The binder covers a surface of a DUF493 domain-containing protein from unclassified Verrucomicrobiota where a helix runs through a short loop into a strand, alongside neighbouring strands and loops. Small hydrophobic side chains lie there among glutamates and arginines.

Target sequence: MSADHHKPLVTYPCRWDYKIIGVDAGRIRVVIAAAVAEAEHTVADSNRSPAGKYCSVALTVAVRDEEHRNRIFMALRGHKDVIMVL

Starting antibody Fv: VH: QVQLVQSGSEVKKPGASVTVSCKASGYTLSHQAKHWVRQAPGQGLEWIGWILLLIPGTNYGQKFEDRVSMTRETSISTAYMELRSLRSDDTAVYYCLTRRINFDSYTDYWGQGTLVTVSS VL: DIQMTQSPSTLSASVGDRVTITCRASQTIYDFLAWYQQKPGKAPNILIYKASKLLNGVPARFSGGGSGTEFTLTISGLQPDDFATYYCQQYFDERRTFGQGTKVEIK

Backbone model:
């Protein structure tokens, strides 16, 4: 048996992607700035839903560990200007 | 385009408190946390803490957590750092700073520094 | 807090010399390390981030190396403008910490 049996692991630190859904891309970007604090990141241009009501903003963050990743998720999800975090 | 302008120098007695202000211009609500760093005469840099812009949150260095409070007033783009129970070894230049960290770039924006002198 | 230890504390060098400054972290910070230069009476300026990436406008004679717990800043061919104090800073942990500094003096 070879050594290629794998159980997926998240190896930290790593880049983690979030997709943030809301109605106002400008306000979402402010929430992102607060949630990532000093973490290395990039924010992609926003996209609008086909119906035009919602937008999504893509965020990639260098996360140190699972606690850091989850803290960012909770900060993003908990804000009133954020409908959903994927 | 970000400029950080700090309040003027202060002379304080031991046991007093000091509040240093830091006014930002040219920055948007997307800017990151505000950091405070100090440097005593002839000494190295010492990180004091940070304050988040949008949601409640501060993070203070272990040395300072019992004596420092950081606040902000977003309507005038101003951050504040209060250091209480001053001692002579708190004499230092206090800097505010903000930074942008992207995967392919890293920039800092530093205030001009505020000298706080603590003497009897 | 993560302790950052620089060596040497002071070094004397001449224009044209190659100098190396070392920074050691008390635990792994991977490559989340920055190098700053500070001249008297001025705020620090960042030279290097991510251990080895030079900022735009920083002369190529500056280079950074290392990862984990051991890092170096090297100046190849020291110039008069390079006499200053240099600090490493870790930005892996939320509680940022600086090394104590290395003063580079003219010999």
């Amino acid at each position: 048996m070879s050594a290629d049996h794998h159980k997926p692991l998240v190896t930290y630190p790593c880049r983690w992607d979030y997709k943030i859904i809301g109605v106002d891309a400008g306000r979402i970007r402010v929430v992102i700035a607060a949630a990532v604090a000093e973490a290395e990141h990039t924010v992609a241009d926003s996209n609008r839903s086909p119906a035009g009501k919602y937008c999504s903003v893509a965020l990639t963050v260098a996360v140190r560990d699972e606690e850091h990743r989850n803290r960012i998720f909770m900060a993003l999800r908990g804000h009133k200007d954020v409908i959903m975090v994927l | 385009q970000v400029q950080l302008v700090q309040s003027g120098s202060e002379v304080k007695k031991p046991g007093a408190s000091v509040t240093v202000s830091c006014k930002a211009s040219g920055y948007t609500l997307s800017h990151q946390a505000k950091h405070w760093v100090r440097q005593a005469p002839g000494q190295g840099l010492e990180w004091i803490g940070w304050i988040l812009l949008l949601i409640p949150g501060t993070n203070y260095g272990q040395k300072f957590e019992d004596r420092v409070s950081m606040t902000r007033e977003t309507s005038i783009s101003t951050a504040y750092m209060e250091l209480r129970s001053l001692r002579s070894d708190d004499t230092a230049v206090y800097y505010c700073l903000t930074r942008r960290i992207n995967f392919d770039s890293y920039t800092d924006y530093w205030g001009q520094g505020t000298l706080v002198t603590v003497s009897s | 807090d993560i302790q950052m230890t620089q060596s040497p504390s002071t070094l004397s060098a001449s224009v044209g010399d190659r100098v190396t400054i070392t920074c050691r972290a008390s635990q792994t910070i991977y490559d989340f390390l920055a190098w700053y230069q500070q001249k008297p009476g001025k705020a620090p300026n960042i030279l290097i981030y991510k251990a080895s990436k030079l900022l735009n406008g920083v002369p190529a004679r500056f280079s950074g190396g290392g990862s984990g717990t051991e890092f170096t800043l090297t100046i190849s061919g020291l110039q008069p403008d390079d006499f200053a104090t240099y600090y490493c800073q870790q930005y892996f942990d939320e509680r940022r910490t600086f090394g104590q500094g290395t003063k580079v003096e003219i010999k």

H: and L: mark the binder's heavy and light chains, each numbered sequentially rather than by an antibody scheme, and unprefixed residues belong to the target. All structures and binding outcomes here are computed predictions, with nothing measured at the bench. Each round starts from the baseline, the best design up to that point.

Round 1 changes H:phenylalanine 103 to arginine and L:glutamate 94 to glutamine. The phenylalanine, in CDR-H3, lies across Arg15, Glu40 to Thr42 and Thr60 to Ala62, while the CDR-L3 glutamate forms salt bridges with Arg64 and Arg71. The variant is predicted to bind more weakly and is dropped. It has no reliable pose, but placing a positive charge near Arg15 and removing a negative one near Arg64 could both hurt.

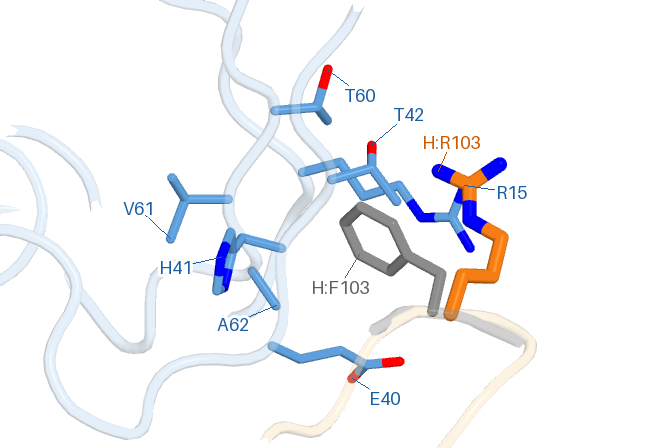
H:phenylalanine 103 to arginine near Arg15, His41 and Ala62, with the old side chain gray, the new one orange and target residues blue. The close-ups each come from a single predicted structure, whose polar contacts are dashed; the description keeps to bonds found in a majority of the models.

Round 2 takes H:histidine 35 to lysine and L:phenylalanine 92 to leucine. The histidine hydrogen-bonds to Glu38, and the phenylalanine rests against Arg64. Predicted binding weakens, so the baseline stands. The new contacts are uncertain. Although lysine complements Glu38 in charge, it may fit worse than the compact histidine, and leucine offers Arg64 no flat ring.

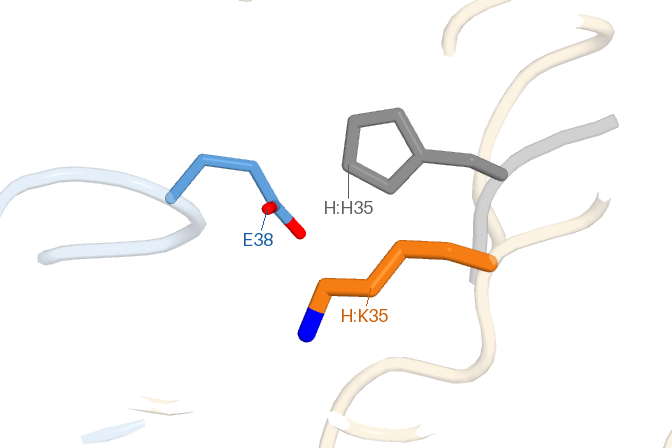
H:histidine 35 to lysine beside Glu38.

Round 3 combines H:serine 30 to threonine, L:tyrosine 30 to phenylalanine and L:phenylalanine 32 to leucine. The serine grazes Ala33, both CDR-L1 rings touch Pro13, and L:Phe32 also meets Ala62. Together they are predicted to bind more weakly, and none is kept. With no dependable pose, the contacts cannot explain the loss.

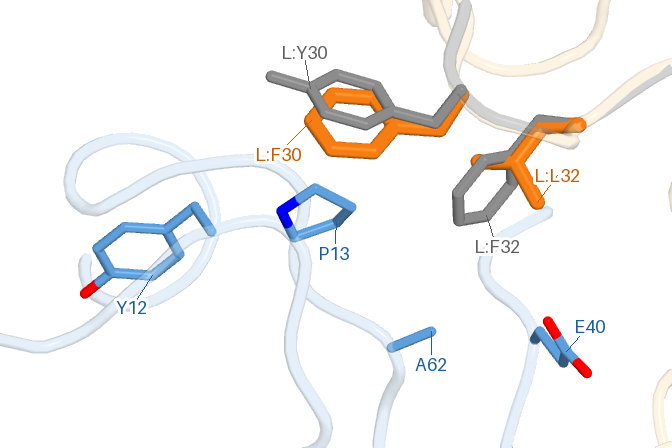
L:tyrosine 30 to phenylalanine and L:phenylalanine 32 to leucine near Pro13 and Ala62.

Round 4 changes H:leucine 54 to valine and H:isoleucine 55 to alanine, where CDR-H2 meets the helix at Val30 and Ala34 respectively. This design is predicted to bind more tightly and becomes the baseline. The valine only brushes Val30 and Ala33, while the alanine sits against Ala33 and Ala34. Elsewhere H:Ala33 reaches Glu38, and L:Glu94 loses its bridge to Arg71. Smaller side chains may let the heavy chain settle closer.

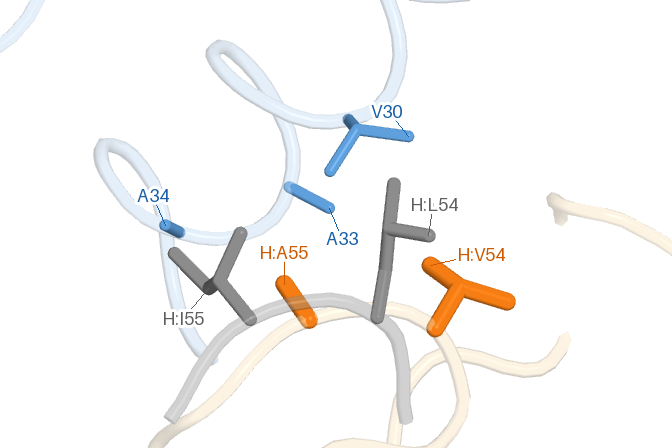
H:leucine 54 to valine and H:isoleucine 55 to alanine beside Val30, Ala33 and Ala34.

Round 5 takes H:alanine 33 to tyrosine and H:glycine 57 to isoleucine. The CDR-H1 alanine touches Glu38, and the glycine has no lasting contact. Tighter binding is predicted, and both changes carry forward. The tyrosine lies against Ala33, Ala37 and Glu38 and hydrogen-bonds to the backbone of Ala33 and Glu38. The isoleucine just reaches Ala34, and neighbouring CDR-H2 contacts rearrange. The tyrosine's ring and hydroxyl plausibly suit this helix end, though the two changes are not separated.

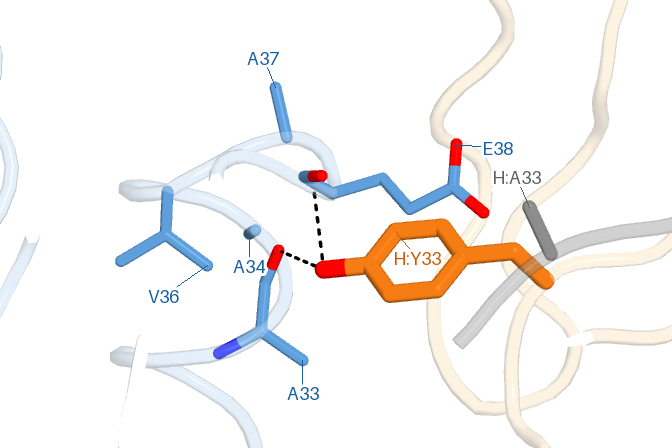
H:alanine 33 to tyrosine near Ala33, Ala37 and Glu38.

Round 6 pairs H:isoleucine 101 to threonine with L:leucine 55 to glutamine. The isoleucine touches Glu38 and Glu40 and shares a backbone hydrogen bond with His41, whereas the leucine makes no steady contact. The pair is predicted to bind more weakly and is set aside. Threonine retains only the Glu40 contact, and the glutamine finds no partner. The larger hydrophobic side chain probably helps hold CDR-H3 against the strand.

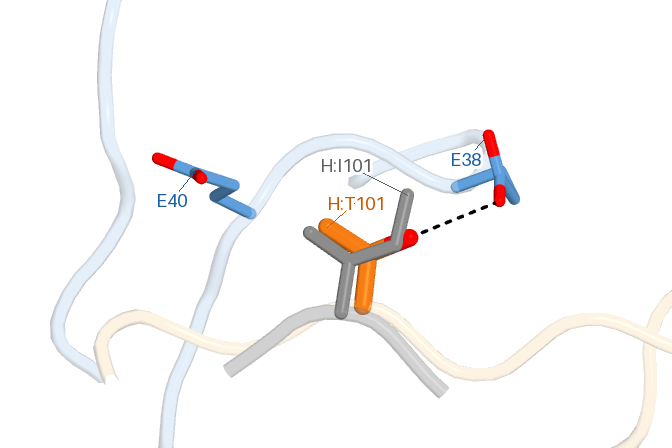
H:isoleucine 101 to threonine beside Glu38 and Glu40.

Round 7 changes H:tyrosine 33 to aspartate, L:phenylalanine 92 to tyrosine and L:glutamate 94 to isoleucine. H:Tyr33 holds the helix end, L:Phe92 touches Arg64, and L:Glu94 bridges Arg64 and, once again, Arg71. Predicted binding is far weaker, leaving the baseline in place. No trustworthy pose emerges, but an acid beside Glu38 and the loss of the arginines' charge partner are both likely costs.

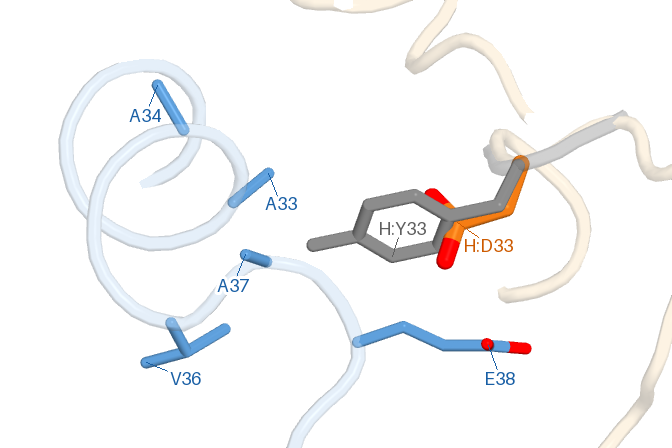
H:tyrosine 33 to aspartate near Ala33, Ala37 and Glu38.

Round 8 takes H:asparagine 102 to glycine and L:aspartate 93 to tyrosine. The asparagine skims Glu40, His41 and Thr42, and the aspartate has no stable contact. The result is predicted to bind more tightly and replaces the baseline. Glycine skims Glu40 and His41, and the tyrosine stays unengaged. However, H:His31 gains contact with Arg29 and Val30, and H:Tyr33 bonds to the Ala37 backbone, so the benefit may come indirectly from shifted loops.

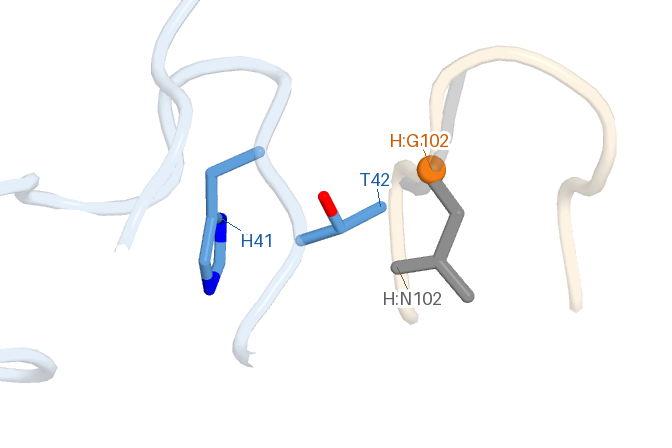
H:asparagine 102 to glycine beside His41 and Thr42.

Round 9 combines H:glutamine 32 to histidine, H:isoleucine 57 to valine and L:aspartate 31 to glycine. Only the isoleucine touches the target, lightly, at Ala34. The prediction is for tighter binding, and all three stay. Valine now rests properly against Ala34, while the other two still lack steady contacts. That fit may help, but the explanation is incomplete: H:Tyr33 loses its Ala37 bond, H:Arg99 loses packing against Glu38, and L:Lys50 approaches the like-charged Arg15.

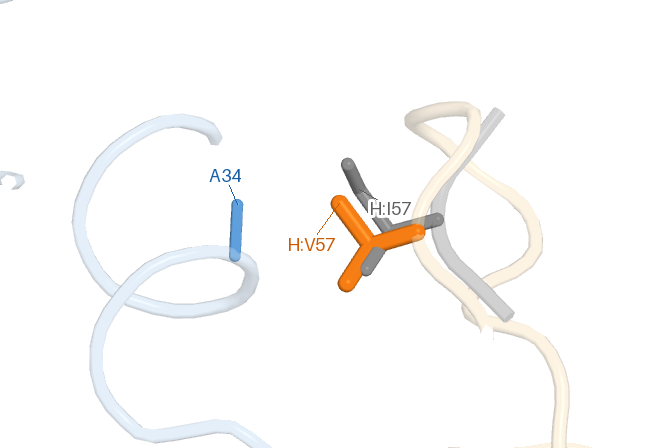
H:isoleucine 57 to valine beside Ala34.

Round 10 changes H:tyrosine 33 to asparagine and H:histidine 35 to asparagine. Both touch and hydrogen-bond to Glu38, and the tyrosine also engages Ala33 and Ala37. The variant is predicted to bind far more weakly and is discarded. H:Asn33 touches Glu38 without the backbone bonds, while H:Asn35 keeps a hydrogen bond without the packing. The small amides seem unable to fill the space of the rings.

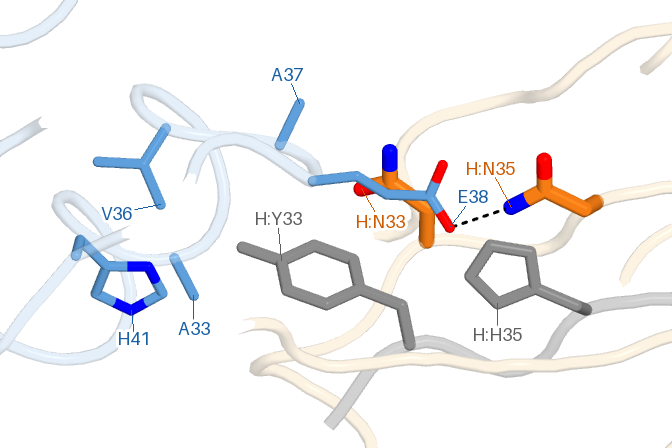
H:tyrosine 33 to asparagine and H:histidine 35 to asparagine near Ala33, Ala37 and Glu38.

Round 11 takes H:tyrosine 33 to arginine, H:valine 54 to leucine and H:arginine 100 to lysine. The tyrosine bonds to the backbone of Ala33 and Glu38, the valine touches Val30, and H:Arg100 lies near the like-charged Arg29. Much weaker binding is predicted, so the baseline holds. The pose is unresolved. Arginine may not reproduce the tyrosine's fit, and leucine restores bulk removed in round 4.

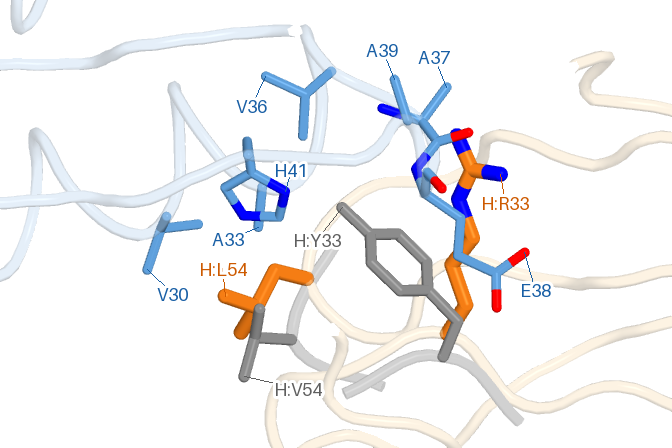
H:tyrosine 33 to arginine and H:valine 54 to leucine near Val30, Ala33 and Glu38.

Round 12 changes L:tyrosine 30 to leucine and L:phenylalanine 32 to asparagine. The tyrosine touches Pro13, and the phenylalanine now covers Glu40 and Ala62. This pair is predicted to bind much more weakly and is not retained. Leucine still meets Pro13 and asparagine hydrogen-bonds to Glu40, but the Ala62 contact goes, as does the packing of L:Glu94 against Arg64. A hydrogen bond apparently cannot replace broad aromatic contact here.

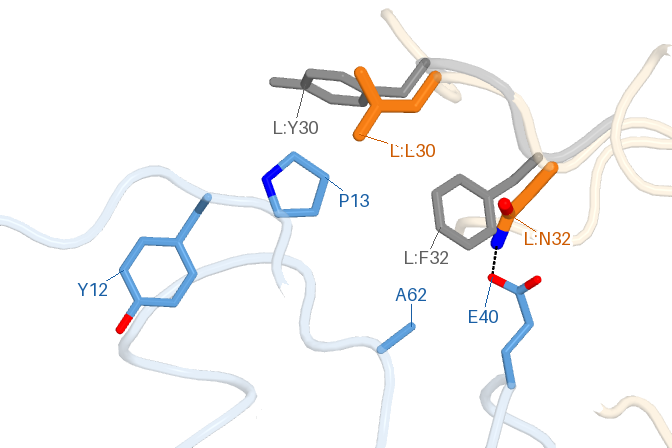
L:tyrosine 30 to leucine and L:phenylalanine 32 to asparagine near Pro13, Glu40 and Ala62.

Round 13 pairs H:tryptophan 50 to tyrosine with L:glutamate 94 to leucine. The tryptophan lies against Ala37 and Glu38, and the glutamate bridges Arg64 and Arg71. Predicted binding weakens sharply, and neither change survives. The binder cannot be placed with confidence, but leucine cannot form salt bridges, and the smaller ring may cover the loop less well.

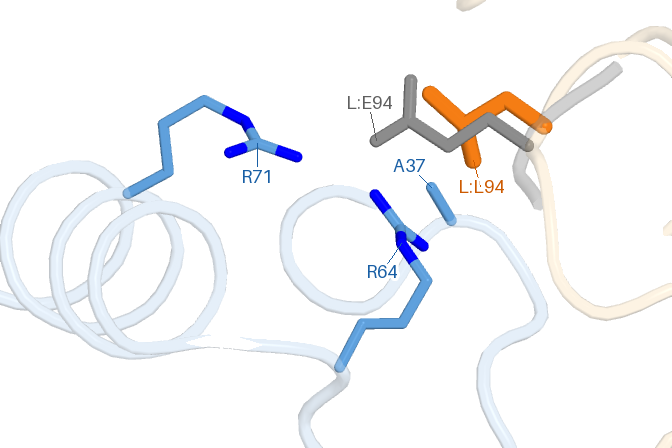
L:glutamate 94 to leucine near Ala37, Arg64 and Arg71.

Round 14 takes H:histidine 31 to aspartate and H:glycine 102 to glutamine. The histidine touches Arg29, and the glycine grazes Glu40 and His41. The design is predicted to bind more tightly and becomes the baseline. Aspartate touches and hydrogen-bonds to His41, glutamine brushes Glu40 to Thr42, and H:Ile101 gains a backbone hydrogen bond to His41. Firmer engagement of His41 is a likely reason, and either change could contribute.

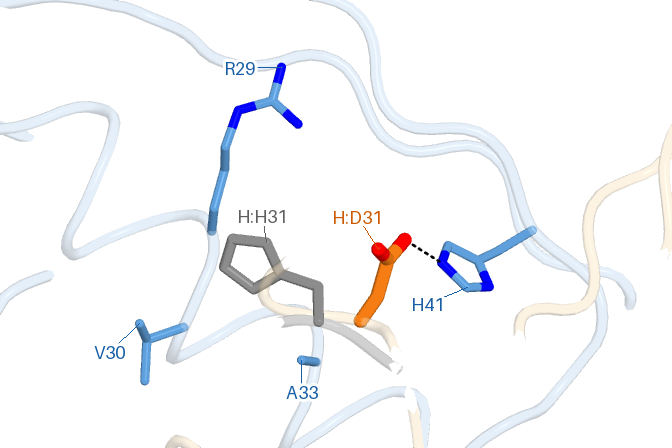
H:histidine 31 to aspartate near Arg29 and His41.

Round 15 changes H:valine 54 to isoleucine and H:phenylalanine 103 to arginine. The valine touches Val30, and the phenylalanine spans the strands around Arg15, His41 and Val61. The variant is predicted to bind far more weakly and is dropped. Isoleucine keeps Val30, but arginine touches only the like-charged Arg15, and the His41 bonds gained in round 14 disappear. Lost aromatic packing and charge repulsion probably dominate, consistent with round 1.

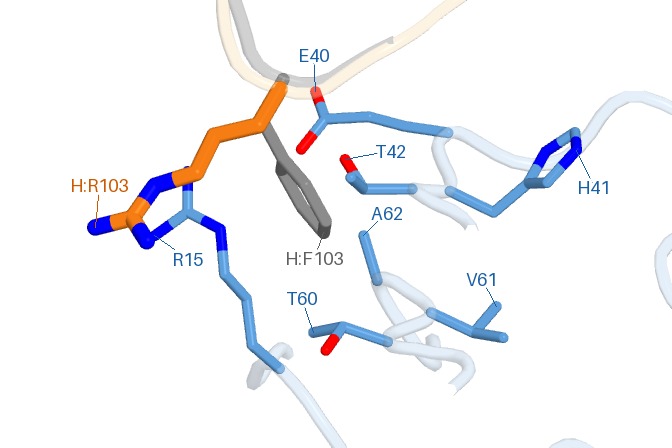
H:phenylalanine 103 to arginine near Arg15, His41 and Val61.

Round 16 combines H:aspartate 31 to tyrosine with H:tyrosine 33 to arginine. The aspartate bonds to His41, and H:Tyr33 to the backbone of Ala33 and Glu38. Far weaker binding is predicted, and the baseline remains. No reliable pose is available, though disrupting both sets of hydrogen bonds is a plausible cause.

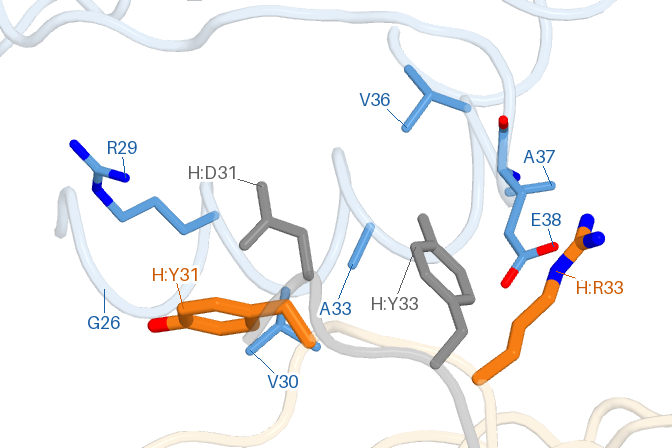
H:aspartate 31 to tyrosine and H:tyrosine 33 to arginine near Arg29, Ala33 and Glu38.

The best design comes from round 14 and also builds on rounds 4, 5, 8 and 9. Its interface is confidently modelled, and it is predicted to bind far more tightly than the starting antibody.

Final sequence: VH: QVQLVQSGSEVKKPGASVTVSCKASGYTLSDHYKHWVRQAPGQGLEWIGWILLVAPVTNYGQKFEDRVSMTRETSISTAYMELRSLRSDDTAVYYCLTRRIQFDSYTDYWGQGTLVTVSS VL: DIQMTQSPSTLSASVGDRVTITCRASQTIYGFLAWYQQKPGKAPNILIYKASKLLNGVPARFSGGGSGTEFTLTISGLQPDDFATYYCQQYFYERRTFGQGTKVEIK

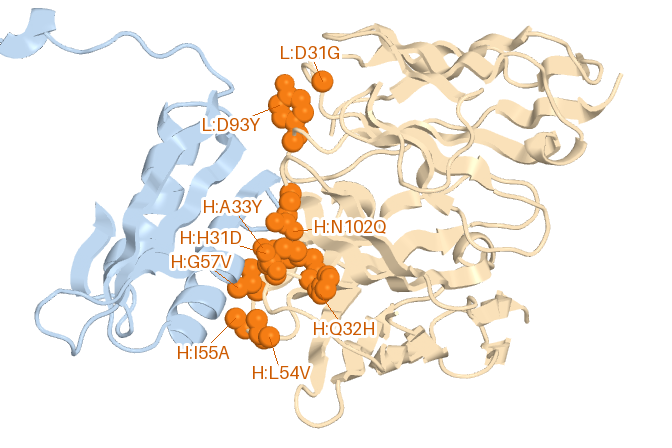
The final complex, with the target pale blue, the binder pale orange and side chains that differ from the start as orange spheres.

Because every round makes several changes, the preferences at single positions are inferences. The predictions favor surrounding Glu38 with H:Tyr33, H:His35 and the positive charges of H:Arg99 and L:Arg96, with H:Trp50 against Ala37. Along the helix, they favor modest hydrophobic side chains, as in H:Val54, H:Ala55 and H:Val57 beside H:Leu52. The strands appear to want hydrophobic bulk at H:Ile101, aromatic rings at H:Phe103 and L:Phe32, and a hydrogen-bond partner for His41 such as H:Asp31. L:Lys50 pairs with Glu40, and Arg64 and Arg71 seem best met by the acidic L:Glu94, with L:Phe92 alongside. The predictions argue against charged or small polar replacements for H:Tyr33, arginine in place of H:Phe103, neutralizing L:Glu94, and trading the interface's aromatic rings for smaller side chains.